# Side-chain variants of a minibinder against bacterial cytidine deaminase

The target is a bacterial cytidine deaminase.

Target sequence: MARALELARGALAAGEPPFGALVVAPDGAILAEATDEVNGRRDMTWHAEVGAVRRACAAAGPDLRGTTLYTTVEPCPMCFTAAWLARVSRVVFGCTMQEVTRATGGAQRELVVAAAWMNARSGAPLDLLGGVLGARCLELFRGR

Starting binder sequence: SPAEALRRVLRRQKDAARPEFRRQLAELRRQFRGTRANRAARAEFRFVADLAQNSIDKAGGEQFDDPYELEVFLDTVNNYLRSLRKTIAENQ

Predicted structure:
Amino acid sequence: MARALELARGALAAGEPPFGALVVAPDGAILAEATDEVNGRRDMTWHAEVGAVRRACAAAGPDLRGTTLYTTVEPCPMCFTAAWLARVSRVVFGCTMQEVTRATGGAQRELVVAAAWMNARSGAPLDLLGGVLGARCLELFRGR
Amino acid sequence: SPAEALRRVLRRQKDAARPEFRRQLAELRRQFRGTRANRAARAEFRFVADLAQNSIDKAGGEQFDDPYELEVFLDTVNNYLRSLRKTIAENQ
């Protein structure tokens, strides 16, 4: 999580939304890192999580069983689905989409469907852990 | 009003679920102590168990207005409990 937070700070400094994500192998090796690149790529689907999953799949194959996705904000339905399709074993996130919406007064457009709710109904739930460095992740959105 | 009646139902369901989750968490902590887990596995188990405990405790001060909010609470705690069961099974 500390590395995902560093990536998110870098994205903010670069004029992107402050989202950071990485995929980690069972041995602790980082397979991929990503930040939001929506503006830089002119692609609304280029979220940190999708980028990290895409890069990890390119590096280690489409099946990511045993890996952990670390991300600063609760994955939206698109990002959760990307991780789930790739068979990521664990997703760890900081703050919730709802917390970000409150902190930004709704300026950040979020499809607020909880990852926990989707996971429970997925038919093949992955490990989903939230609140990890959540306050630090949320601070990146304050004052925005 | 219908909204107040709904809030009372959701509160009752929340208040019934929390002691049951506490019981399950306590049982999982007992089961884990009987495993041969190494230090890393013990630290991970404690971390996830504390997340579950914090979610259960935090809900005590919350009022749910929508059945969806109750579902998210239940799903959140159950996701943690599932992870703990997996860790126990992996260290048997």

All structures and outcomes described here are computed predictions, and none has been confirmed by experiment.

## 1. Phe47Leu

Phe47, in the binder's second helix, rests against target Val132. With Phe47Leu, the predicted association seems to hold. Leucine makes no lasting contact with the target, which suggests that the ring's contact with Val132 contributes little. The starting design remains the baseline for comparison.

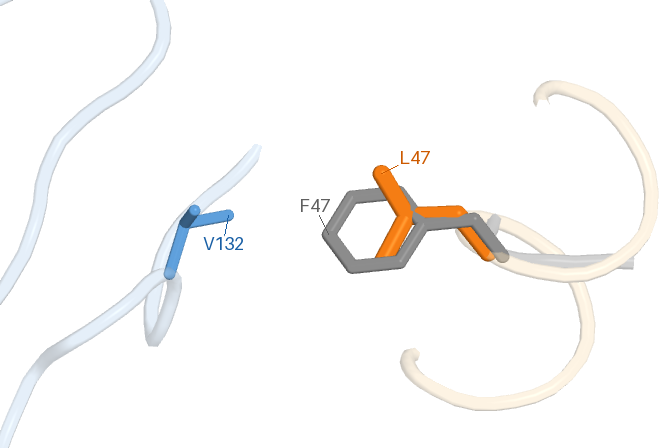
Phe47Leu beside target Val132, with the old side chain in gray, the new one in orange and the target in blue. Here and below, any dashes link polar atoms that lie close in one sampled model; some don't hold up in repeat predictions, and the text doesn't count them.

## 2. Lys86Arg

Lys86, in the binder's third helix, only grazes target Asp127. Modelled binding after Lys86Arg is on par with that of the baseline. Arginine forms a salt bridge with Asp127, but exchanging one positive side chain for another apparently adds little, and lysine stays.

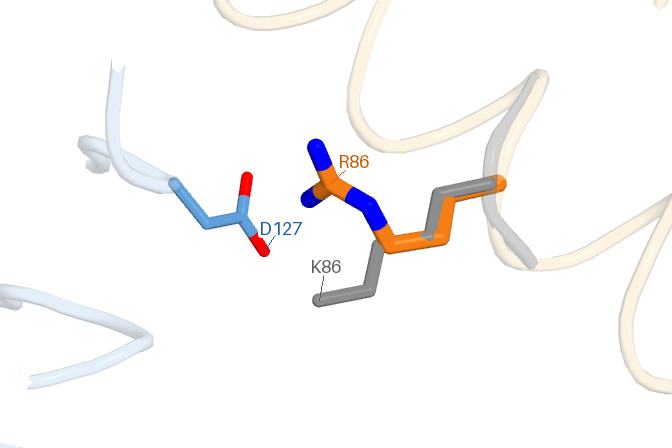
Lys86Arg with target Asp127.

## 3. Arg82Lys

Arg82, one turn earlier in the same binder helix, lies against Pro125 in a target loop. Predicted affinity for the Arg82Lys candidate goes down. Lysine keeps the charge but scarcely reaches Pro125, and the decline comes although binder Asn79 gains packing and a backbone hydrogen bond with target Leu128. Arginine's broad, flat end group probably offers a surface that lysine cannot, and Arg82 is retained.

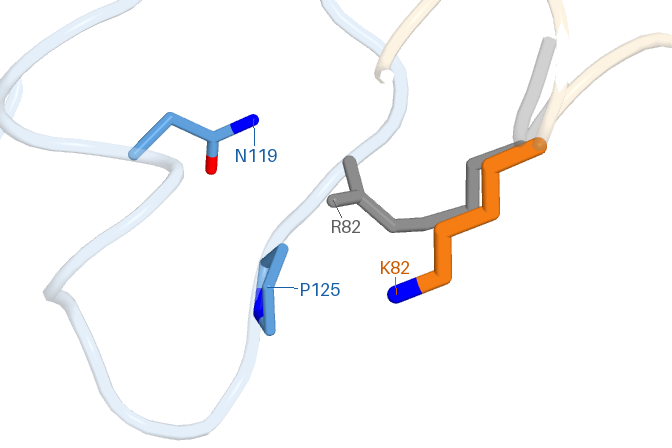
Arg82Lys with target Asn119 and Pro125.

## 4. Glu71Asp

Glu71, in the binder's third helix, hydrogen-bonds to Trp117 and forms a salt bridge with Arg121, both in a target helix. The computed binding outlook for Glu71Asp is likely neutral. The shorter aspartate keeps the salt bridge and gives up the hydrogen bond, so the latter appears dispensable. The baseline is unchanged.

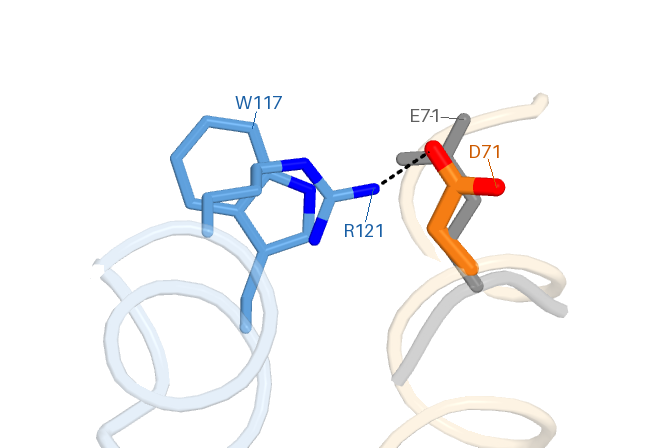
Glu71Asp with target Trp117 and Arg121.

## 5. Gly60Ala

Gly60, in the binder's second helix, has no persistent contact with the target. The Gly60Ala candidate is expected to bind as tightly as the baseline. Alanine does not engage the target either. It generally suits a helix better than glycine, but no benefit shows here, and the swap is set aside.

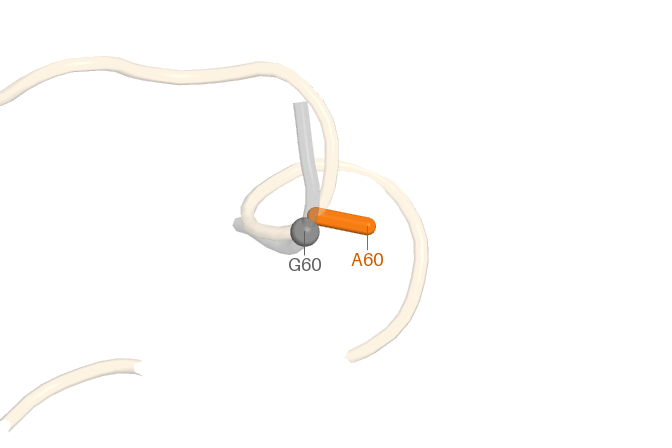
Gly60Ala, with no target residue near enough to be drawn.

## 6. Arg82His

This candidate puts histidine in place of binder Arg82, the residue lying against target Pro125. With Arg82His, the modelled association seems to deteriorate. Histidine loses Pro125 and only brushes target Asp127. As with lysine, a shorter side chain seems unable to reproduce arginine's packing on the loop, so arginine stays.

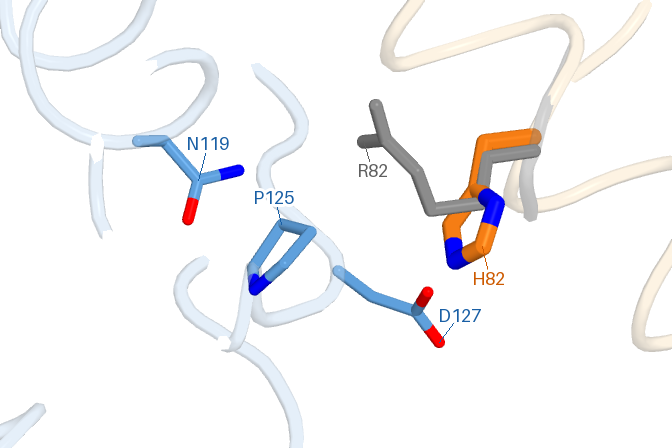
Arg82His with target Asn119, Pro125 and Asp127.

## 7. Glu44Asp

Glu44, in the binder's second helix, forms a salt bridge with Arg90 on a target strand. Predicted binding after Glu44Asp is better than that of the baseline. Aspartate preserves the bridge, while binder Phe47 gains contact with target Leu129 and binder Val72 loses contact with target Trp117. The shorter acid may hold the charge pair with less flexibility, or let the helix settle closer to the target's strands. The swap is carried forward.

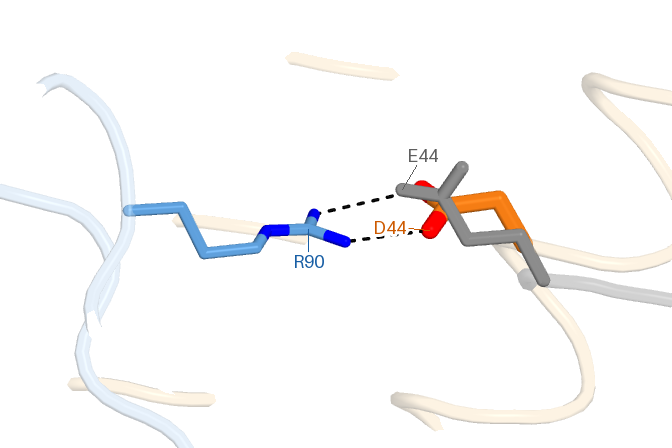
Glu44Asp with target Arg90.

## 8. Asn79Gly

Asn79, midway along the binder's third helix, hydrogen-bonds to target Asn119. Predicted affinity for the Asn79Gly candidate goes up. Glycine makes no stable contact with the target, so the contacts do not explain the gain. One possibility is that asparagine costs more in crowding or lost hydration than its hydrogen bond repays. Gly79 joins Asp44 in the baseline.

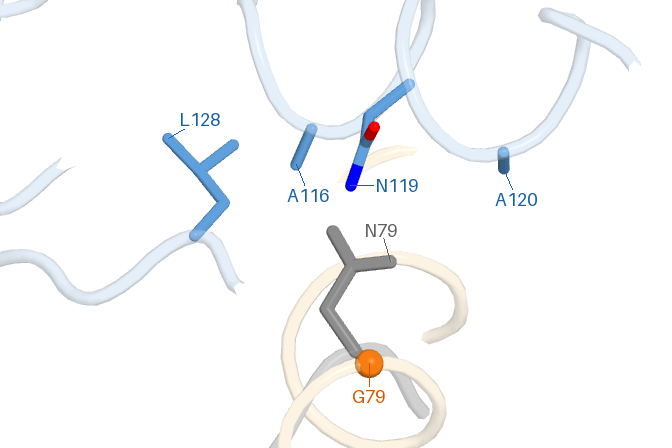
Asn79Gly with target Ala116, Asn119, Ala120 and Leu128.

## 9. Phe47Trp

Binder Phe47 now sits against both Leu129 and Val132 of the target. For Phe47Trp, the predicted effect on binding is likely neutral. Tryptophan keeps these partners and also reaches target Val92. Taken with the leucine result, this suggests that the amount of hydrophobic contact here matters little. Phenylalanine is kept.

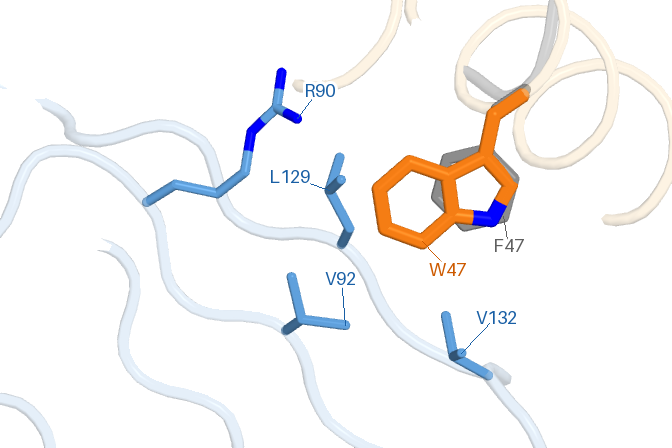
Phe47Trp with target Arg90, Val92, Leu129 and Val132.

## 10. Leu51Met

Leu51, a turn further along the binder's second helix, packs against Leu129 on a target strand. The Leu51Met candidate is expected to bind less tightly than the baseline. Methionine leaves Leu129 and merely skims target Gly130 and Val132, while binder Phe47 loses its contact with Val132. Branched leucine probably fits against Leu129 better than a flexible, unbranched chain does, and it remains in the baseline.

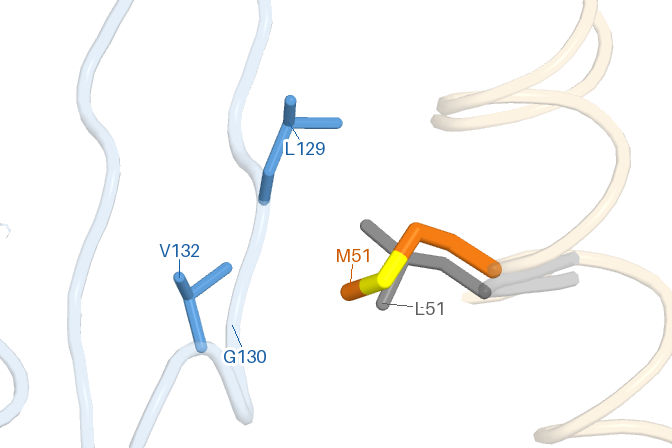
Leu51Met with target Leu129, Gly130 and Val132.

## 11. Asp44Val

Binder Asp44 carries the salt bridge to target Arg90. With Asp44Val, the computed association seems to deteriorate sharply. Valine finds no lasting partner, and binder Phe47 loses target Leu129, although binder Lys86 gains a salt bridge with target Asp127. Both acids tried at position 44 pair with Arg90, so removal of the negative charge is the likely cause of this large loss. Asp44 stays.

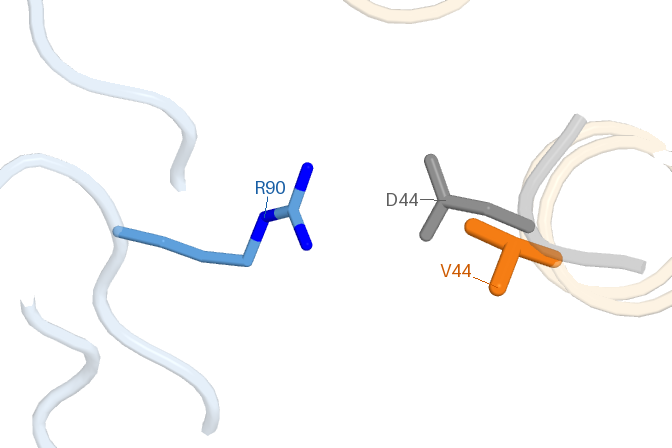
Asp44Val with target Arg90.

## 12. Ser83Ile

Ser83, in the binder's third helix, hydrogen-bonds to target Arg90 in the starting design, but in the current baseline only grazes Arg90 and Asp127. Modelled binding after Ser83Ile is better than that of the baseline.

Isoleucine packs against target Asp127, and binder Arg82 and Lys86 both form salt bridges with that residue. Arg82 also gains a hydrogen bond to the backbone of target Leu126, while binder Val48 loses contact with target Leu129. The bulkier side chain may seat the helix so that its charged neighbours can engage the strand. Ile83 is carried forward with Asp44 and Gly79.

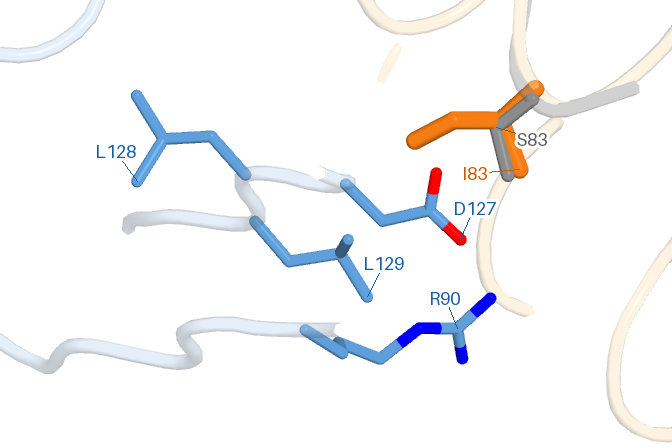
Ser83Ile with target Arg90, Asp127, Leu128 and Leu129.

## 13. Tyr80His

Tyr80, in the binder's third helix, rests on target Leu129 and hydrogen-bonds to the backbone of target Gly130. Predicted affinity for the Tyr80His candidate stays about the same. Histidine loses the hydrogen bond and makes only glancing contact with target Leu128 and Leu129. Elsewhere, binder Val48 meets target Leu129, binder Leu51 meets target Val132, and binder Lys58 forms a salt bridge with target Glu99. These gains may offset the local loss. The baseline keeps tyrosine.

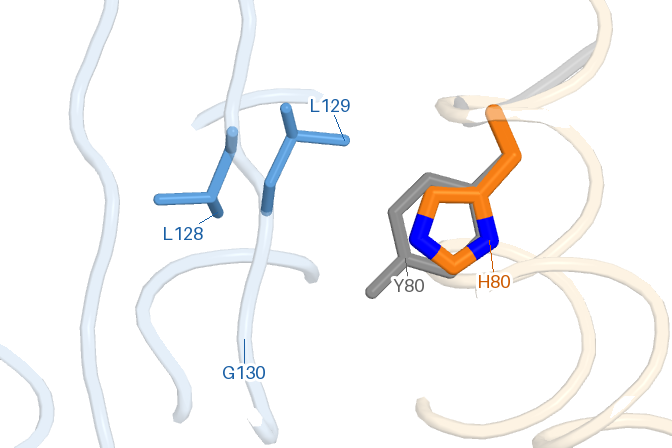
Tyr80His with target Leu128, Leu129 and Gly130.

## 14. Tyr80Leu

Here leucine replaces binder Tyr80, the partner of target Leu129 and the Gly130 backbone. The computed binding outlook for Tyr80Leu is likely negative. Leucine still packs against Leu129 but lacks the hydrogen bond, and binder Leu51 gains contact with target Val132. Histidine gives up the same bond without penalty, so that loss alone does not explain the result. The site may prefer a flat ring with a polar group, or leucine may bring fewer compensating contacts. The swap is not kept.

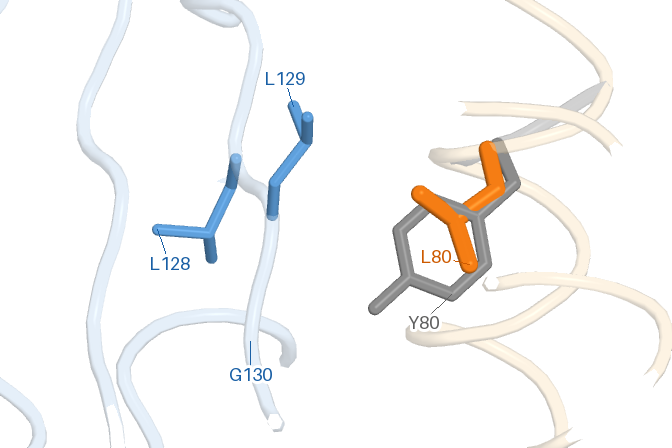
Tyr80Leu with target Leu128, Leu129 and Gly130.

## 15. Asp75Thr

Asp75, in the binder's third helix, lies against Ala116 and Ala120 of a target helix and forms a salt bridge with its Arg121. The Asp75Thr candidate is predicted to bind less tightly than the baseline. Threonine retains only Ala116, and binder Val72 loses target Trp117, a contact the baseline has by now regained. Binder Val48, Leu51 and Lys58 gain the same contacts as with Tyr80His, but these apparently cannot replace the charge pair and the fit against Ala120. Asp75 is retained.

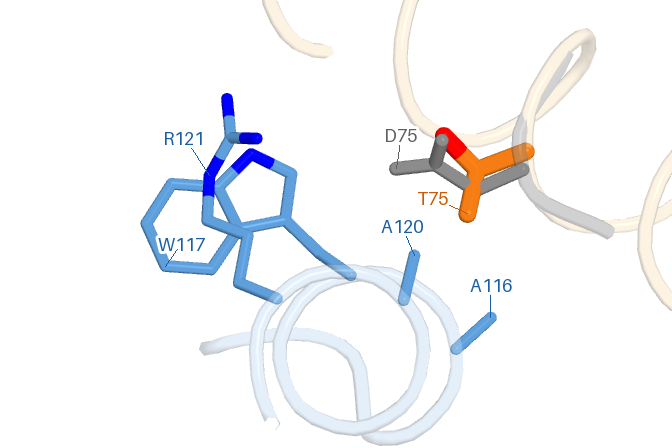
Asp75Thr with target Ala116, Trp117, Ala120 and Arg121.

## 16. Leu51Tyr

This candidate places an aromatic ring where binder Leu51 meets target Leu129. With Leu51Tyr, the predicted association seems to weaken. Tyrosine lies along target Gly130, Gly131 and Val132 instead, while binder Val48 picks up Leu129. Methionine also shifts away from Leu129, which supports the inference that direct packing on that residue is what makes position 51 useful. Leucine stays.

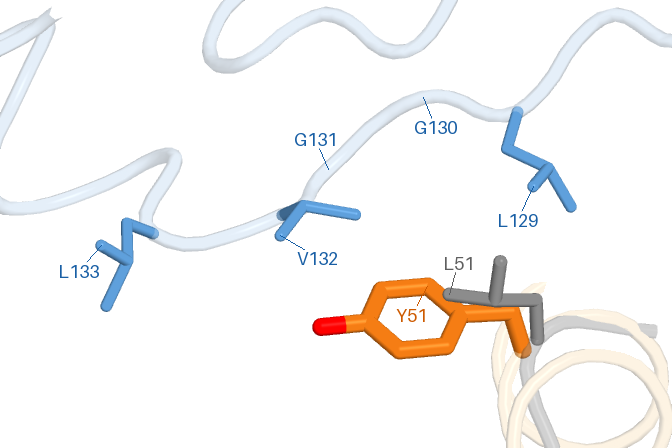
Leu51Tyr with target Leu129, Gly130, Gly131, Val132 and Leu133.

## 17. Asp75Pro

Proline now replaces binder Asp75, which contacts target Ala116, Ala120 and Arg121. Computed binding after Asp75Pro is worse than that of the baseline. Proline loses the salt bridge and only brushes the alanines. Binder Tyr68 leaves target Ala114 and Trp117 for target Glu74 and Gln98, binder Glu71 loses its hydrogen bond to Trp117, and binder Asp66 pairs with target Arg102. The missing charge is a likely cause, as with threonine, and proline may also distort the helix. The baseline is unchanged.

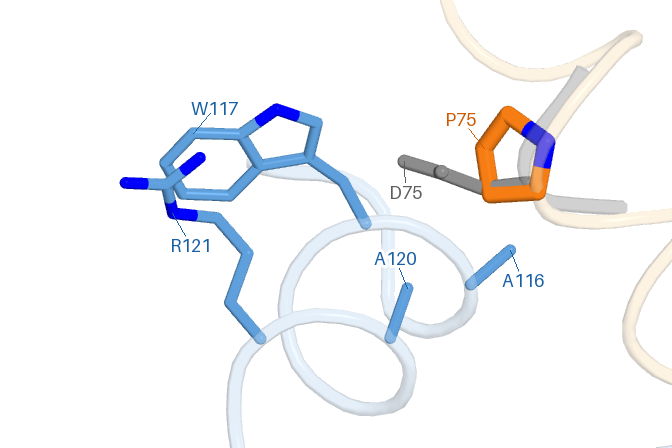
Asp75Pro with target Ala116, Trp117, Ala120 and Arg121.

## 18. Phe47Trp

Phe47Trp recurs on a baseline that now includes Ile83, with binder Phe47 still against target Leu129 and Val132. The modelled binding outlook is likely neutral. Tryptophan again adds target Val92, and binder Lys58 forms a salt bridge with target Glu99. The same result in both backgrounds suggests that a larger ring is accommodated without benefit, and Phe47 remains.

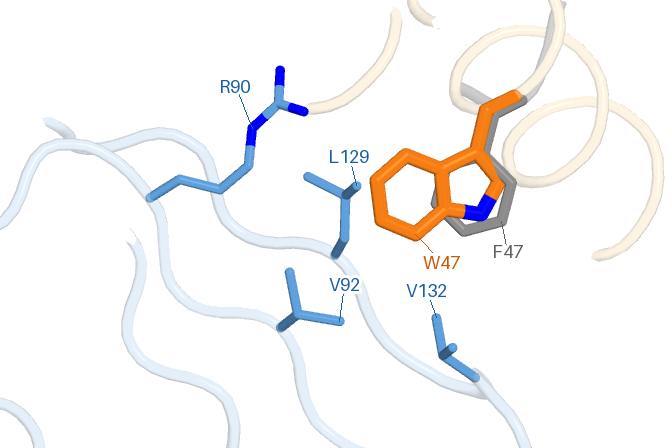
Phe47Trp with target Arg90, Val92, Leu129 and Val132.

## 19. Thr76Pro

Thr76, in the binder's third helix, makes only slight contact with target Ala116. The Thr76Pro candidate is expected to bind less tightly than the baseline. Proline packs more fully against Ala116, and target Trp117 gains packing from binder Glu71 while losing it from binder Val72. Proline lacks the backbone amide hydrogen that helices use for hydrogen bonding, so strain may outweigh the closer contact. Threonine is kept.

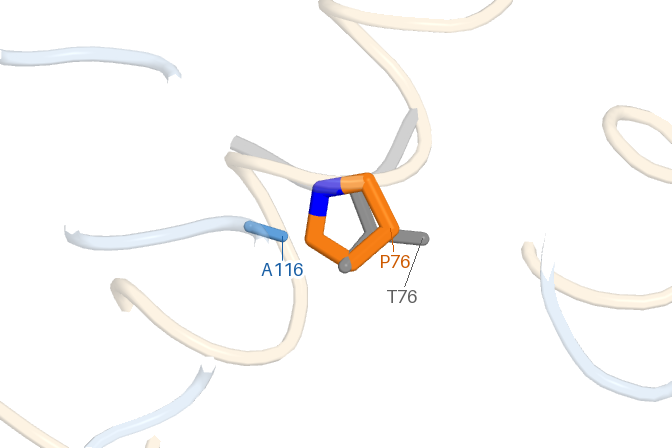
Thr76Pro with target Ala116.

## The final design and what the target favors

The best design overall is Glu44Asp+Asn79Gly+Ser83Ile. It is predicted to bind far better than the starting design, and its interface is modelled with confidence.

Final binder sequence: SPAEALRRVLRRQKDAARPEFRRQLAELRRQFRGTRANRAARADFRFVADLAQNSIDKAGGEQFDDPYELEVFLDTVNGYLRILRKTIAENQ

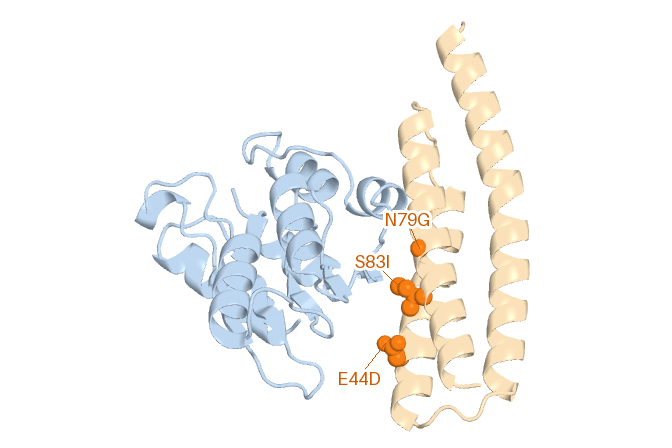
The whole final complex, with the target in pale blue, the binder in pale orange and the side chains that differ from the start as orange spheres.

On the binder's second helix, the predictions favor an acid at position 44 to pair with target Arg90, with aspartate ahead of glutamate, and leucine at 51 against target Leu129. Position 47 is permissive, with leucine and tryptophan each faring about as well as phenylalanine.

Where the binder's third helix meets the target helix, they favor aspartate at 75, facing target Arg121, and accept either acid at 71. Binder Tyr68 and Val72 contact target Ala114 and Trp117, although no swap tests them. Further along, glycine is preferred to asparagine at 79, tyrosine or histidine to leucine at 80, and isoleucine to serine at 83. Arginine is favored at 82, where it spans target Pro125 to Asp127, and either lysine or arginine serves at 86.

The predictions weigh most heavily against replacing the acid at binder position 44 with valine. They also disfavor removing the charge at 75, shortening Arg82, putting methionine or tyrosine at 51, and placing proline at 75 or 76. Extra contact alone does not reliably help: the modelled target favors acids opposite its arginines and closely fitted side chains along its strand from Asp127 to Gly130.